A tyrosine on one helix of this flavodoxin from Aerococcaceae lies amid a surface of acidic side chains, hydrophobic patches and loops. The design set against that surface is a 69-residue minibinder with two helices.

Target sequence: MAEALIIFASLTGNTEEMADIVANRLEEKGITTDVLEVSQAEAEDFLDYDACLIGSYTYGVDGILPDEMLDFYDDLVQLDLSGKVFGVFGSGDTYYEYFCAAVDHFEKAFLSIGAKPGGATCKINLNAEEEDIQKLYALADGIASHIEA

Starting binder: NMSEREKIQKAIKGLKEIVADTEKRIAKFKKELKNSSDPEEREKLKKDIEQLENYKERLEERIKEYEAQ

Structure prediction before any mutation:
């Protein structure tokens, strides 16, 4: 049975809501999915799963990461996730020119440690709207397709 | 089996990539500031540049801490 882990950081609840949407969709596809807030997770937890997902928010202007997310990033890039599928999503504010830059760093990190993308990284402005939910579904569906293959 | 030194080097490499990206964004904003005459745009660019320079400094401190290990 395929398993997925979503590790997320959320400030206002937006990214947590996205994690729940993705998790519910993965469950509908038959993938048992665990969801952990970053303070309760270790990057090494990904080693036990087939699919590895990160949901992150952007703090401040232009994707500045708080120390806790930098600590997680540092731990992540030290892993070997060859053979695993990844997904990245996040929320930000398009008022800032480089919104969601943090998720680009996590996408690059996953690629650098051997994981393969399950779908396009989802960058969502503020709250997930109906169009955004479809992007999150597409990510989950892509992950399910890569795992089931 | 990755040695502790190899793990530290990967963290340093990752942080250096973020520094390089941050440097590009600072350079772009400084160029825009130089060419802007709109007071609201100029104020926003100055604040953004300051935040990014502080962030770069923190990233560089983290790199130095890893390099000292």

Every structure and every shift in binding here comes from computation, and none has been checked by measurement. Each candidate is compared with the parent sequence, meaning the best design up to that point.

## Position 51

The swap Q51N shortens a glutamine on the binder's second helix that rests against the target's Val61. Is it predicted to help, hurt or be neutral?

It hurts, and the candidate has no reliable placement on the target. Asparagine keeps the amide but has one carbon fewer, so it may fall short of the valine's loop.

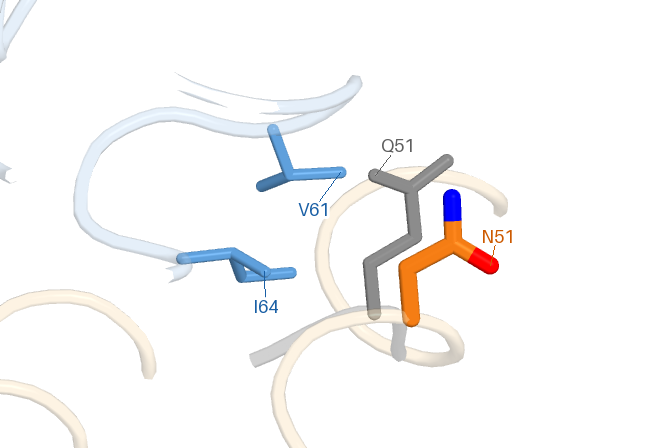
Q51N beside the target's Val61 and Ile64, with the old side chain gray, the new one orange and target residues blue. Here and below, any dashes link polar atoms that lie close in one sampled model; the discussion ignores those that don't recur across predictions.

## Positions 10, 18 and 58

This candidate combines K10I, I18H and R58I. The binder's Lys10 grazes the target's Val77 and Leu79, Ile18 lies against Tyr73 and His105, and Arg58 forms a salt bridge with Asp67. Is modelled binding preserved, improved or reduced?

Reduced, with no trustworthy arrangement of the complex. Removing a charge pair or making position 18 more polar could each cost something, but the effects cannot be separated.

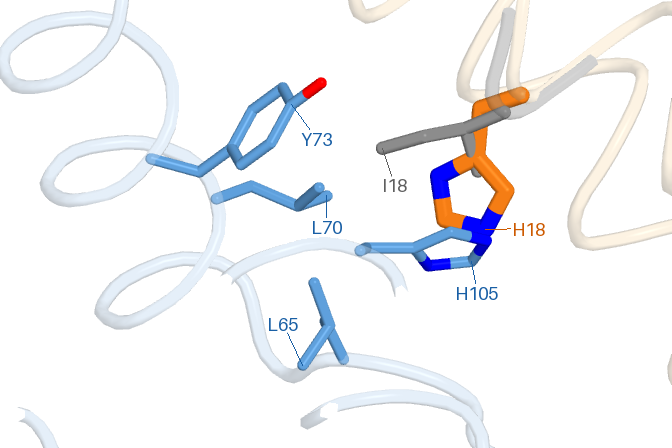
I18H, overlaid on the parent's pose, near the target's Leu65, Leu70, Tyr73 and His105.

## Positions 10 and 28

K10N replaces the binder lysine that skims the target's Val77 and Leu79. K28I replaces one that pairs with the target's Glu97 and both touches and hydrogen-bonds to Tyr98. Is predicted binding worse or better?

Better, and both swaps enter the parent sequence. Asn10 hydrogen-bonds to the backbone of the target's Val77, Ile28 keeps only the packing with Tyr98, and the binder's Met2 reaches Leu79. The new hydrogen bond may outweigh the lost polar contacts, though neither swap is tested alone.

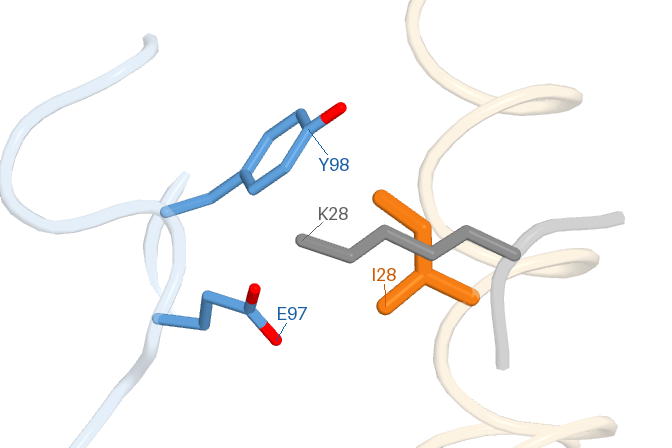
K28I beside the target's Glu97 and Tyr98.

## Positions 18, 55 and 66

The swaps are I18F, Y55F and Y66H. The binder's Ile18 touches the target's Tyr73 and His105, Tyr55 lies on Ile64 and hydrogen-bonds to the Leu65 backbone, and Tyr66 touches and hydrogen-bonds to Asp74. Where does the prediction sort this candidate: stronger binder, weaker binder or no change?

Stronger binder, so all three carry forward. Both phenylalanines add packing with the target's Leu65, and His66 keeps the hold on Asp74. The binder's Leu15 gains the target's Tyr73, while Met2 leaves Gln78 and Leu79. Fuller hydrophobic cover around Leu65 is a plausible reason, but the credit belongs to the set.

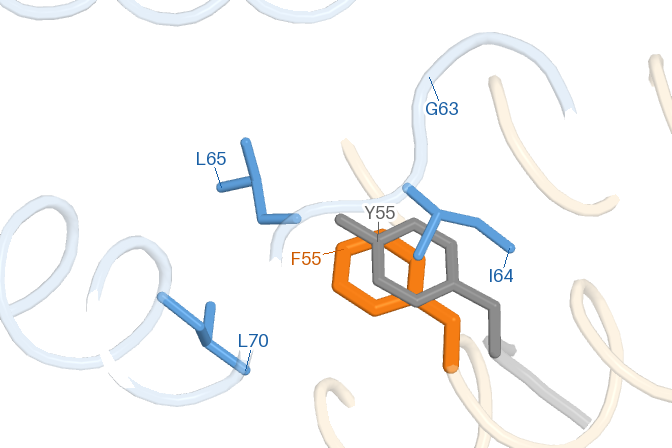
Y55F among the target's Gly63, Ile64, Leu65 and Leu70.

## Position 29

F29L replaces a ring on the binder's first helix that now leans on the target's Val61. Does the computation rate it helpful, harmful or neutral?

Harmful. Leu29 makes no lasting contact with the target. It is hydrophobic too, but apparently lacks the ring's reach.

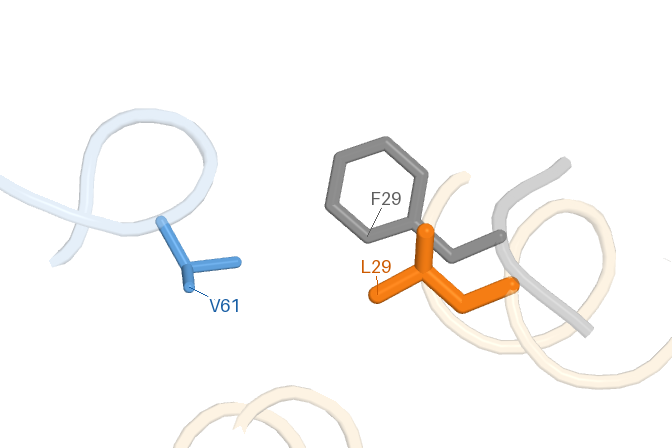
F29L beside the target's Val61.

## Positions 25, 55 and 59

R25L, F55W and L59Q come together. The binder's Arg25 forms a salt bridge with the target's Asp62, Phe55 covers Ile64 and Leu65, and Leu59 meets Leu70. Is binding expected to be preserved, improved or reduced?

Greatly reduced, and the candidate cannot be placed with confidence. A lost charge pair, a bulkier ring and a polar group beside a leucine are all possible causes.

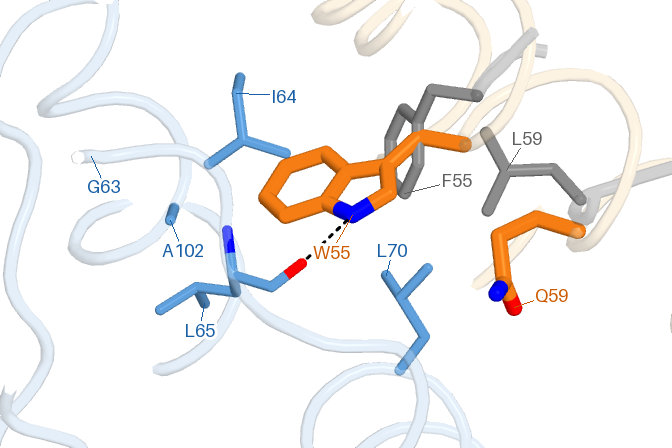
F55W and L59Q near the target's Ile64, Leu65 and Leu70.

## Position 18

F18L changes the binder ring that spans the target's Leu65, Tyr73 and His105. Is modelled binding worse or better?

Far worse, with no dependable binding geometry. Leucine is smaller and not flat, so it probably cannot bridge the target's leucine and two rings as phenylalanine does.

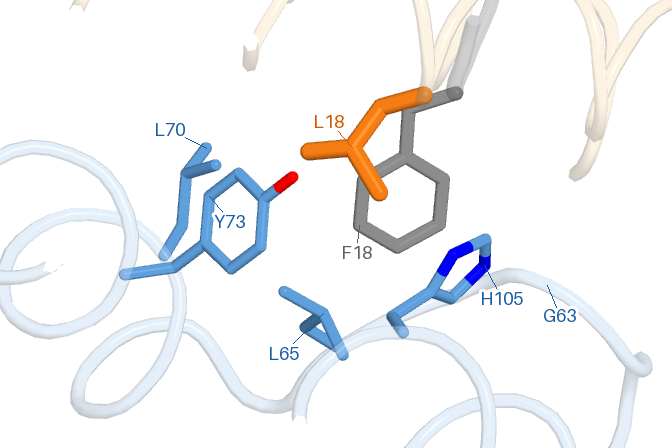
F18L among the target's Leu65, Leu70, Tyr73 and His105.

## Position 44

K44R alters a lysine on the binder's second helix that only brushes the target's Tyr96. Does that predict a stronger binder, a weaker one or no change?

Essentially no change, so the parent sequence keeps lysine. Arg44 hydrogen-bonds to the target's Tyr95, and the binder's Arg25 to the Asp62 backbone. Such bonds at the rim may do little more than replace bonds to water.

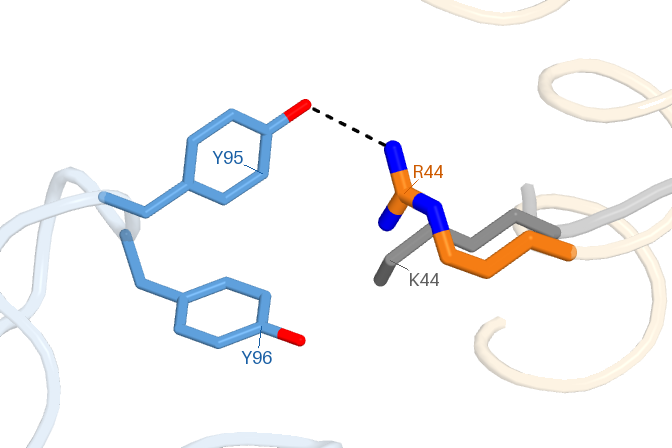
K44R beside the target's Tyr95 and Tyr96.

## Positions 11 and 15

A11V and L15I both fall on the binder's first helix, where Ala11 touches the target's Gln78 and Leu15 touches Tyr73. Is the pair predicted to help, hurt or be neutral?

It hurts badly, and no convincing complex emerges. Both new side chains branch close to the backbone, which suits helices less well and may crowd the facing target helix. Either could be responsible.

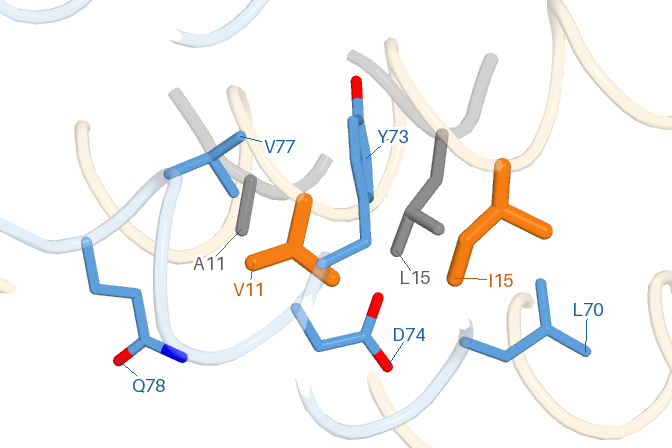
A11V and L15I facing the target's Tyr73, Asp74, Val77 and Gln78.

## Position 48

D48Y puts an aromatic ring where the binder's Asp48 sits against the target's Val61. Is computed binding preserved, improved or reduced?

Sharply reduced, leaving the binder's position uncertain. A ring might seem a natural partner for valine, but there may be too little room beside this loop.

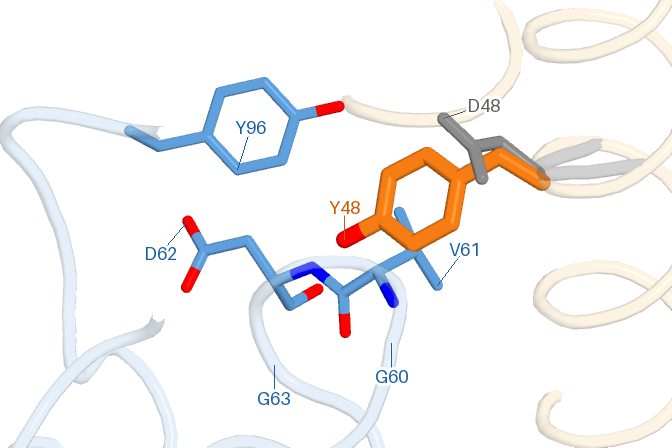
D48Y, overlaid on the parent's pose, near the target's Gly60, Val61, Asp62 and Tyr96.

## Position 59

L59R replaces the binder leucine that meets the target's Leu70. Should binding be worse or better, by prediction?

Much worse, with no credible docking. The target has many acidic residues, but the neighbours here are hydrophobic, and a long charged side chain is probably costly to bury among them.

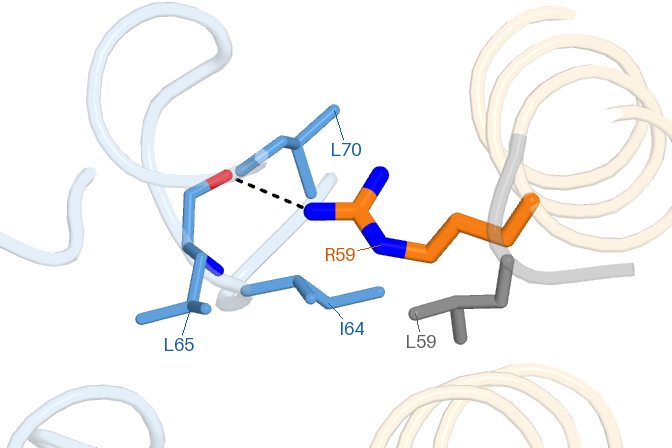
L59R near the target's Ile64, Leu65 and Leu70.

## Position 18 again

F18I restores the binder's original residue in place of the ring touching the target's Leu65, Tyr73 and His105. Is the expected result a stronger binder, a weaker one or no change?

A much weaker binder, with no well-defined placement. Like leucine, isoleucine seems to fill this space poorly. The starting design does dock with Ile18, so the need for the ring may depend on the other swaps made since.

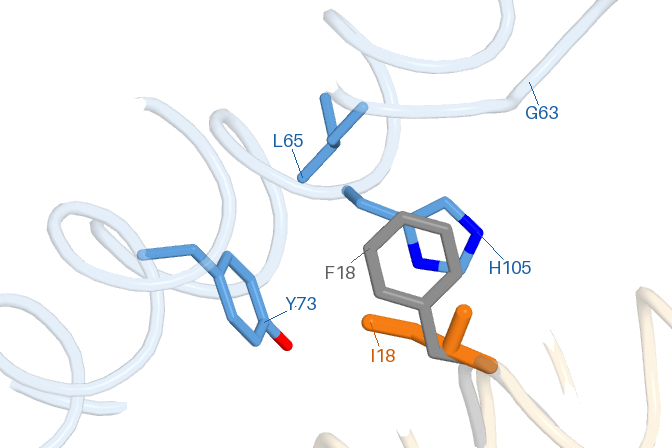
F18I, overlaid on the parent's pose, near the target's Leu65, Tyr73 and His105.

## Position 58

R58H replaces the binder arginine that lies along the target's Asp67 and forms a salt bridge with it. In the prediction, does it help, hurt or make no difference?

It hurts. His58 only grazes the target's Asp67 and Leu70, although the binder's Arg25 gains a hydrogen bond to the Asp62 backbone. Histidine is shorter and mostly uncharged, so the missing salt bridge is the likely cost.

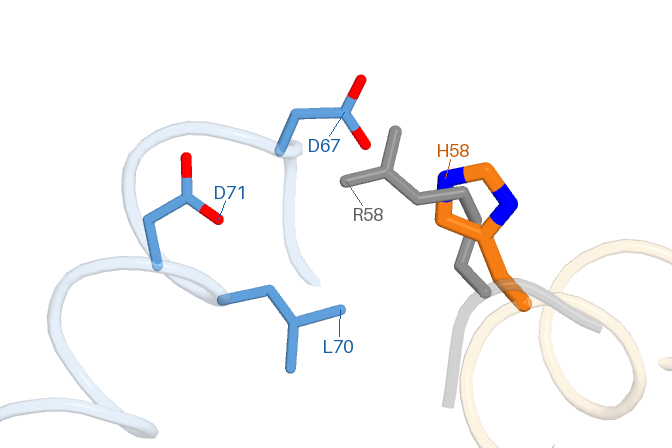
R58H beside the target's Asp67, Leu70 and Asp71.

## Positions 10, 55 and 58

This candidate carries N10D, F55Y and R58F. The binder's Asn10 hydrogen-bonds to the target's Ser112 and the Val77 backbone, Phe55 covers Ile64 and Leu65, and Arg58 pairs with Asp67. Is predicted binding preserved, improved or reduced?

Greatly reduced, and the model finds no reliable fit. Aspartate cannot donate hydrogen bonds as asparagine does, and phenylalanine cannot form a salt bridge. The swaps also make the binder more negative against an acidic surface, but no single cause is isolated.

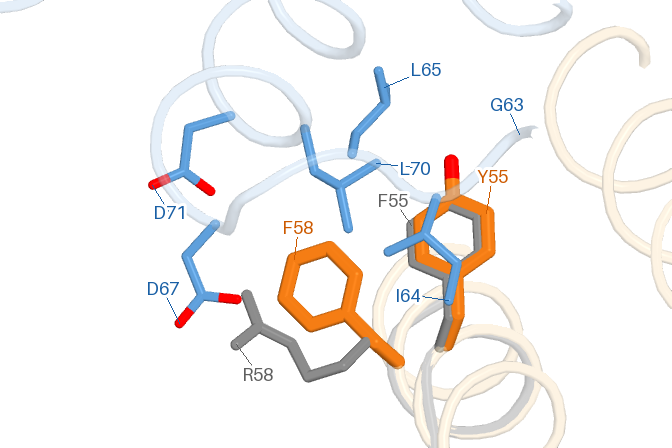
F55Y and R58F, overlaid on the parent's pose, near the target's Ile64, Leu65, Asp67 and Leu70.

## Positions 7, 10 and 11

The swaps are K7N, N10M and A11V. The binder's Lys7 and Ala11 both touch the target's Gln78, while Asn10 bonds to Ser112 and the Val77 backbone. Is computed binding worse or better?

Far worse, with the docking unresolved. Methionine cannot replace the amide's hydrogen bonds, and Asn7 is shorter than lysine. A11V appears in a second poor candidate, which casts suspicion on it without proving anything.

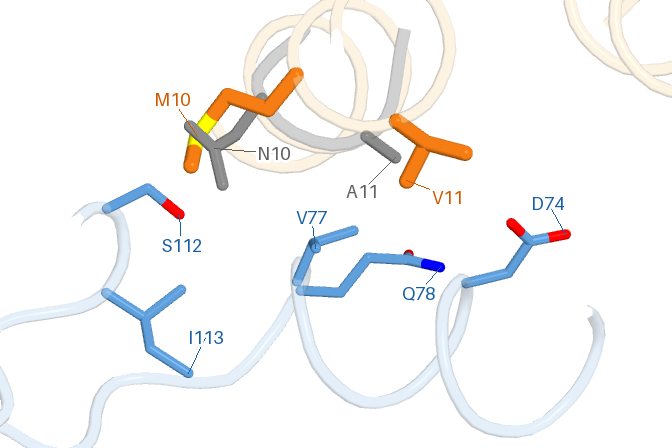
A11V and N10M near the target's Val77, Gln78, Ser112 and Ile113.

## Position 55

F55Y, alone this time, returns a hydroxyl to the binder ring covering the target's Ile64 and Leu65. Does the model make it a stronger binder, a weaker one or unchanged?

A weaker binder. Tyr55 keeps the target's Ile64 but loses Leu65. The binder's Ala11 parts from Gln78 and Gly14 loses its backbone hydrogen bond to Tyr73, while Arg25 gains one to the Asp62 backbone. The hydroxyl may stop the ring from settling, shifting the binder a little.

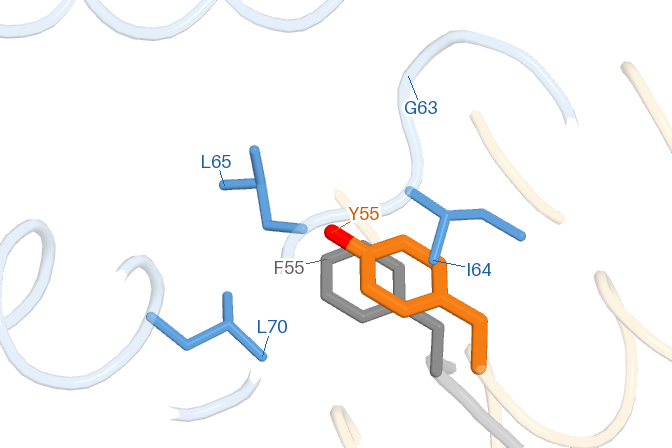
F55Y among the target's Gly63, Ile64, Leu65 and Leu70.

## Positions 18, 44 and 62

F18Y, K44R and R62A are combined. The binder's Phe18 spans the target's Leu65, Tyr73 and His105, Lys44 skims Tyr96, and Arg62 rests on Leu70 while pairing with Asp71. Are they predicted to help, hurt or be neutral?

They hurt greatly, and the binder docks differently. Tyr18 now meets the target's Tyr59 and Tyr96 and hydrogen-bonds to Asp93, Ala62 grazes Leu11 and Thr12, and Arg44 has no stable partner. K44R is neutral alone, so the added hydroxyl, the lost arginine or both probably unseat the binder.

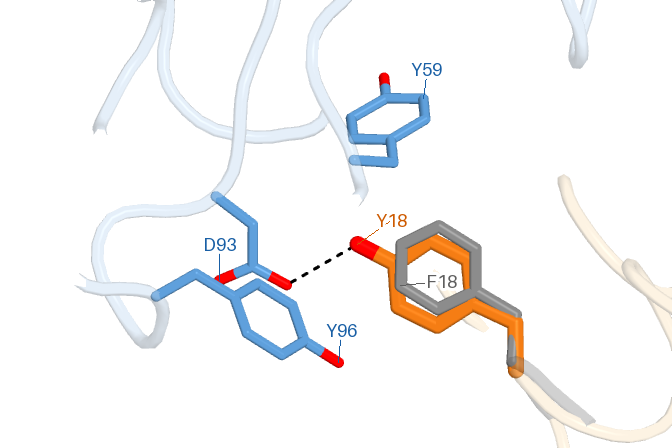
F18Y, with the parent overlaid on the candidate's pose, near the target's Tyr59, Asp93 and Tyr96.

## Position 62

R62K exchanges one positive side chain for another where the binder touches the target's Leu70 and forms a salt bridge with Asp71. Is modelled binding preserved, improved or reduced?

Greatly improved, and the swap is kept. Lys62 retains the salt bridge and lies along the target's Leu70, Asp71 and Asp74. The binder's Met2 gains a backbone hydrogen bond to Asp80, while Leu59 loses touch with Leu70. The slimmer lysine may nestle closer, though the contacts do not fully explain so large a gain.

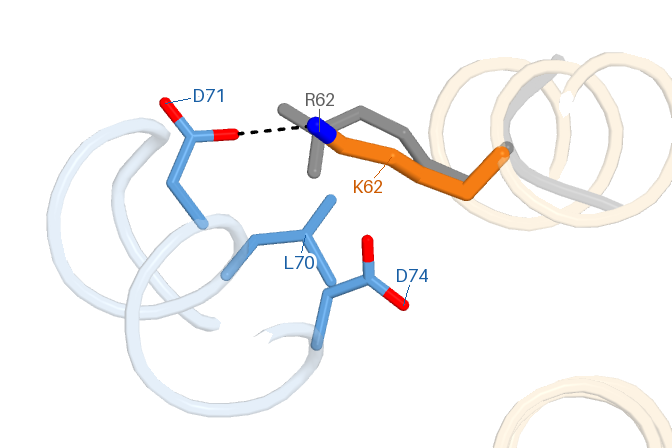
R62K beside the target's Leu70, Asp71 and Asp74.

## What the target wants

The best design carries K10N, I18F, K28I, Y55F, R62K and Y66H. It has a confidently modelled interface and is predicted to bind far better than the start.

Final binder: NMSEREKIQNAIKGLKEFVADTEKRIAIFKKELKNSSDPEEREKLKKDIEQLENFKERLEEKIKEHEAQ

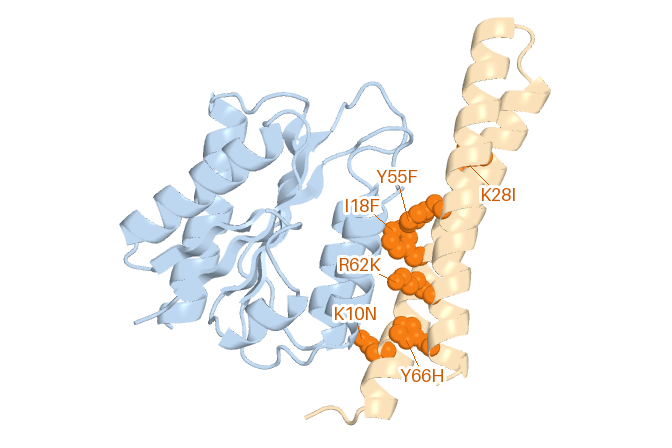
The whole final complex, with the target pale blue, the binder pale orange and side chains that differ from the start as orange spheres.

The predictions favor a hydrophobic centre built on two binder phenylalanines: Phe18 against the target's Leu65, Tyr73 and His105, and Phe55 against Ile64, Leu65 and Leu70. The target's Val61 is cupped by the binder's Phe29, Asp48, Gln51 and Leu52, where reach seems to matter at 29 and 51 and compactness at 48.

Around that centre, they favor positive side chains facing aspartates, with the binder's Arg58 at the target's Asp67 and Lys62 at Asp71. The binder's Asn10 and His66 supply hydrogen bonds, the former to the target's Val77 and Ser112 and the latter to Asp74, though neither is tested alone. Position 44 accepts lysine or arginine.

They disfavor leucine or isoleucine at binder position 18, a hydroxyl at 55, a large ring at 48, arginine at 59 and histidine at 58. On evidence from combined swaps only, they also favor keeping Ala11 and Leu15 over side chains that branch next to the backbone.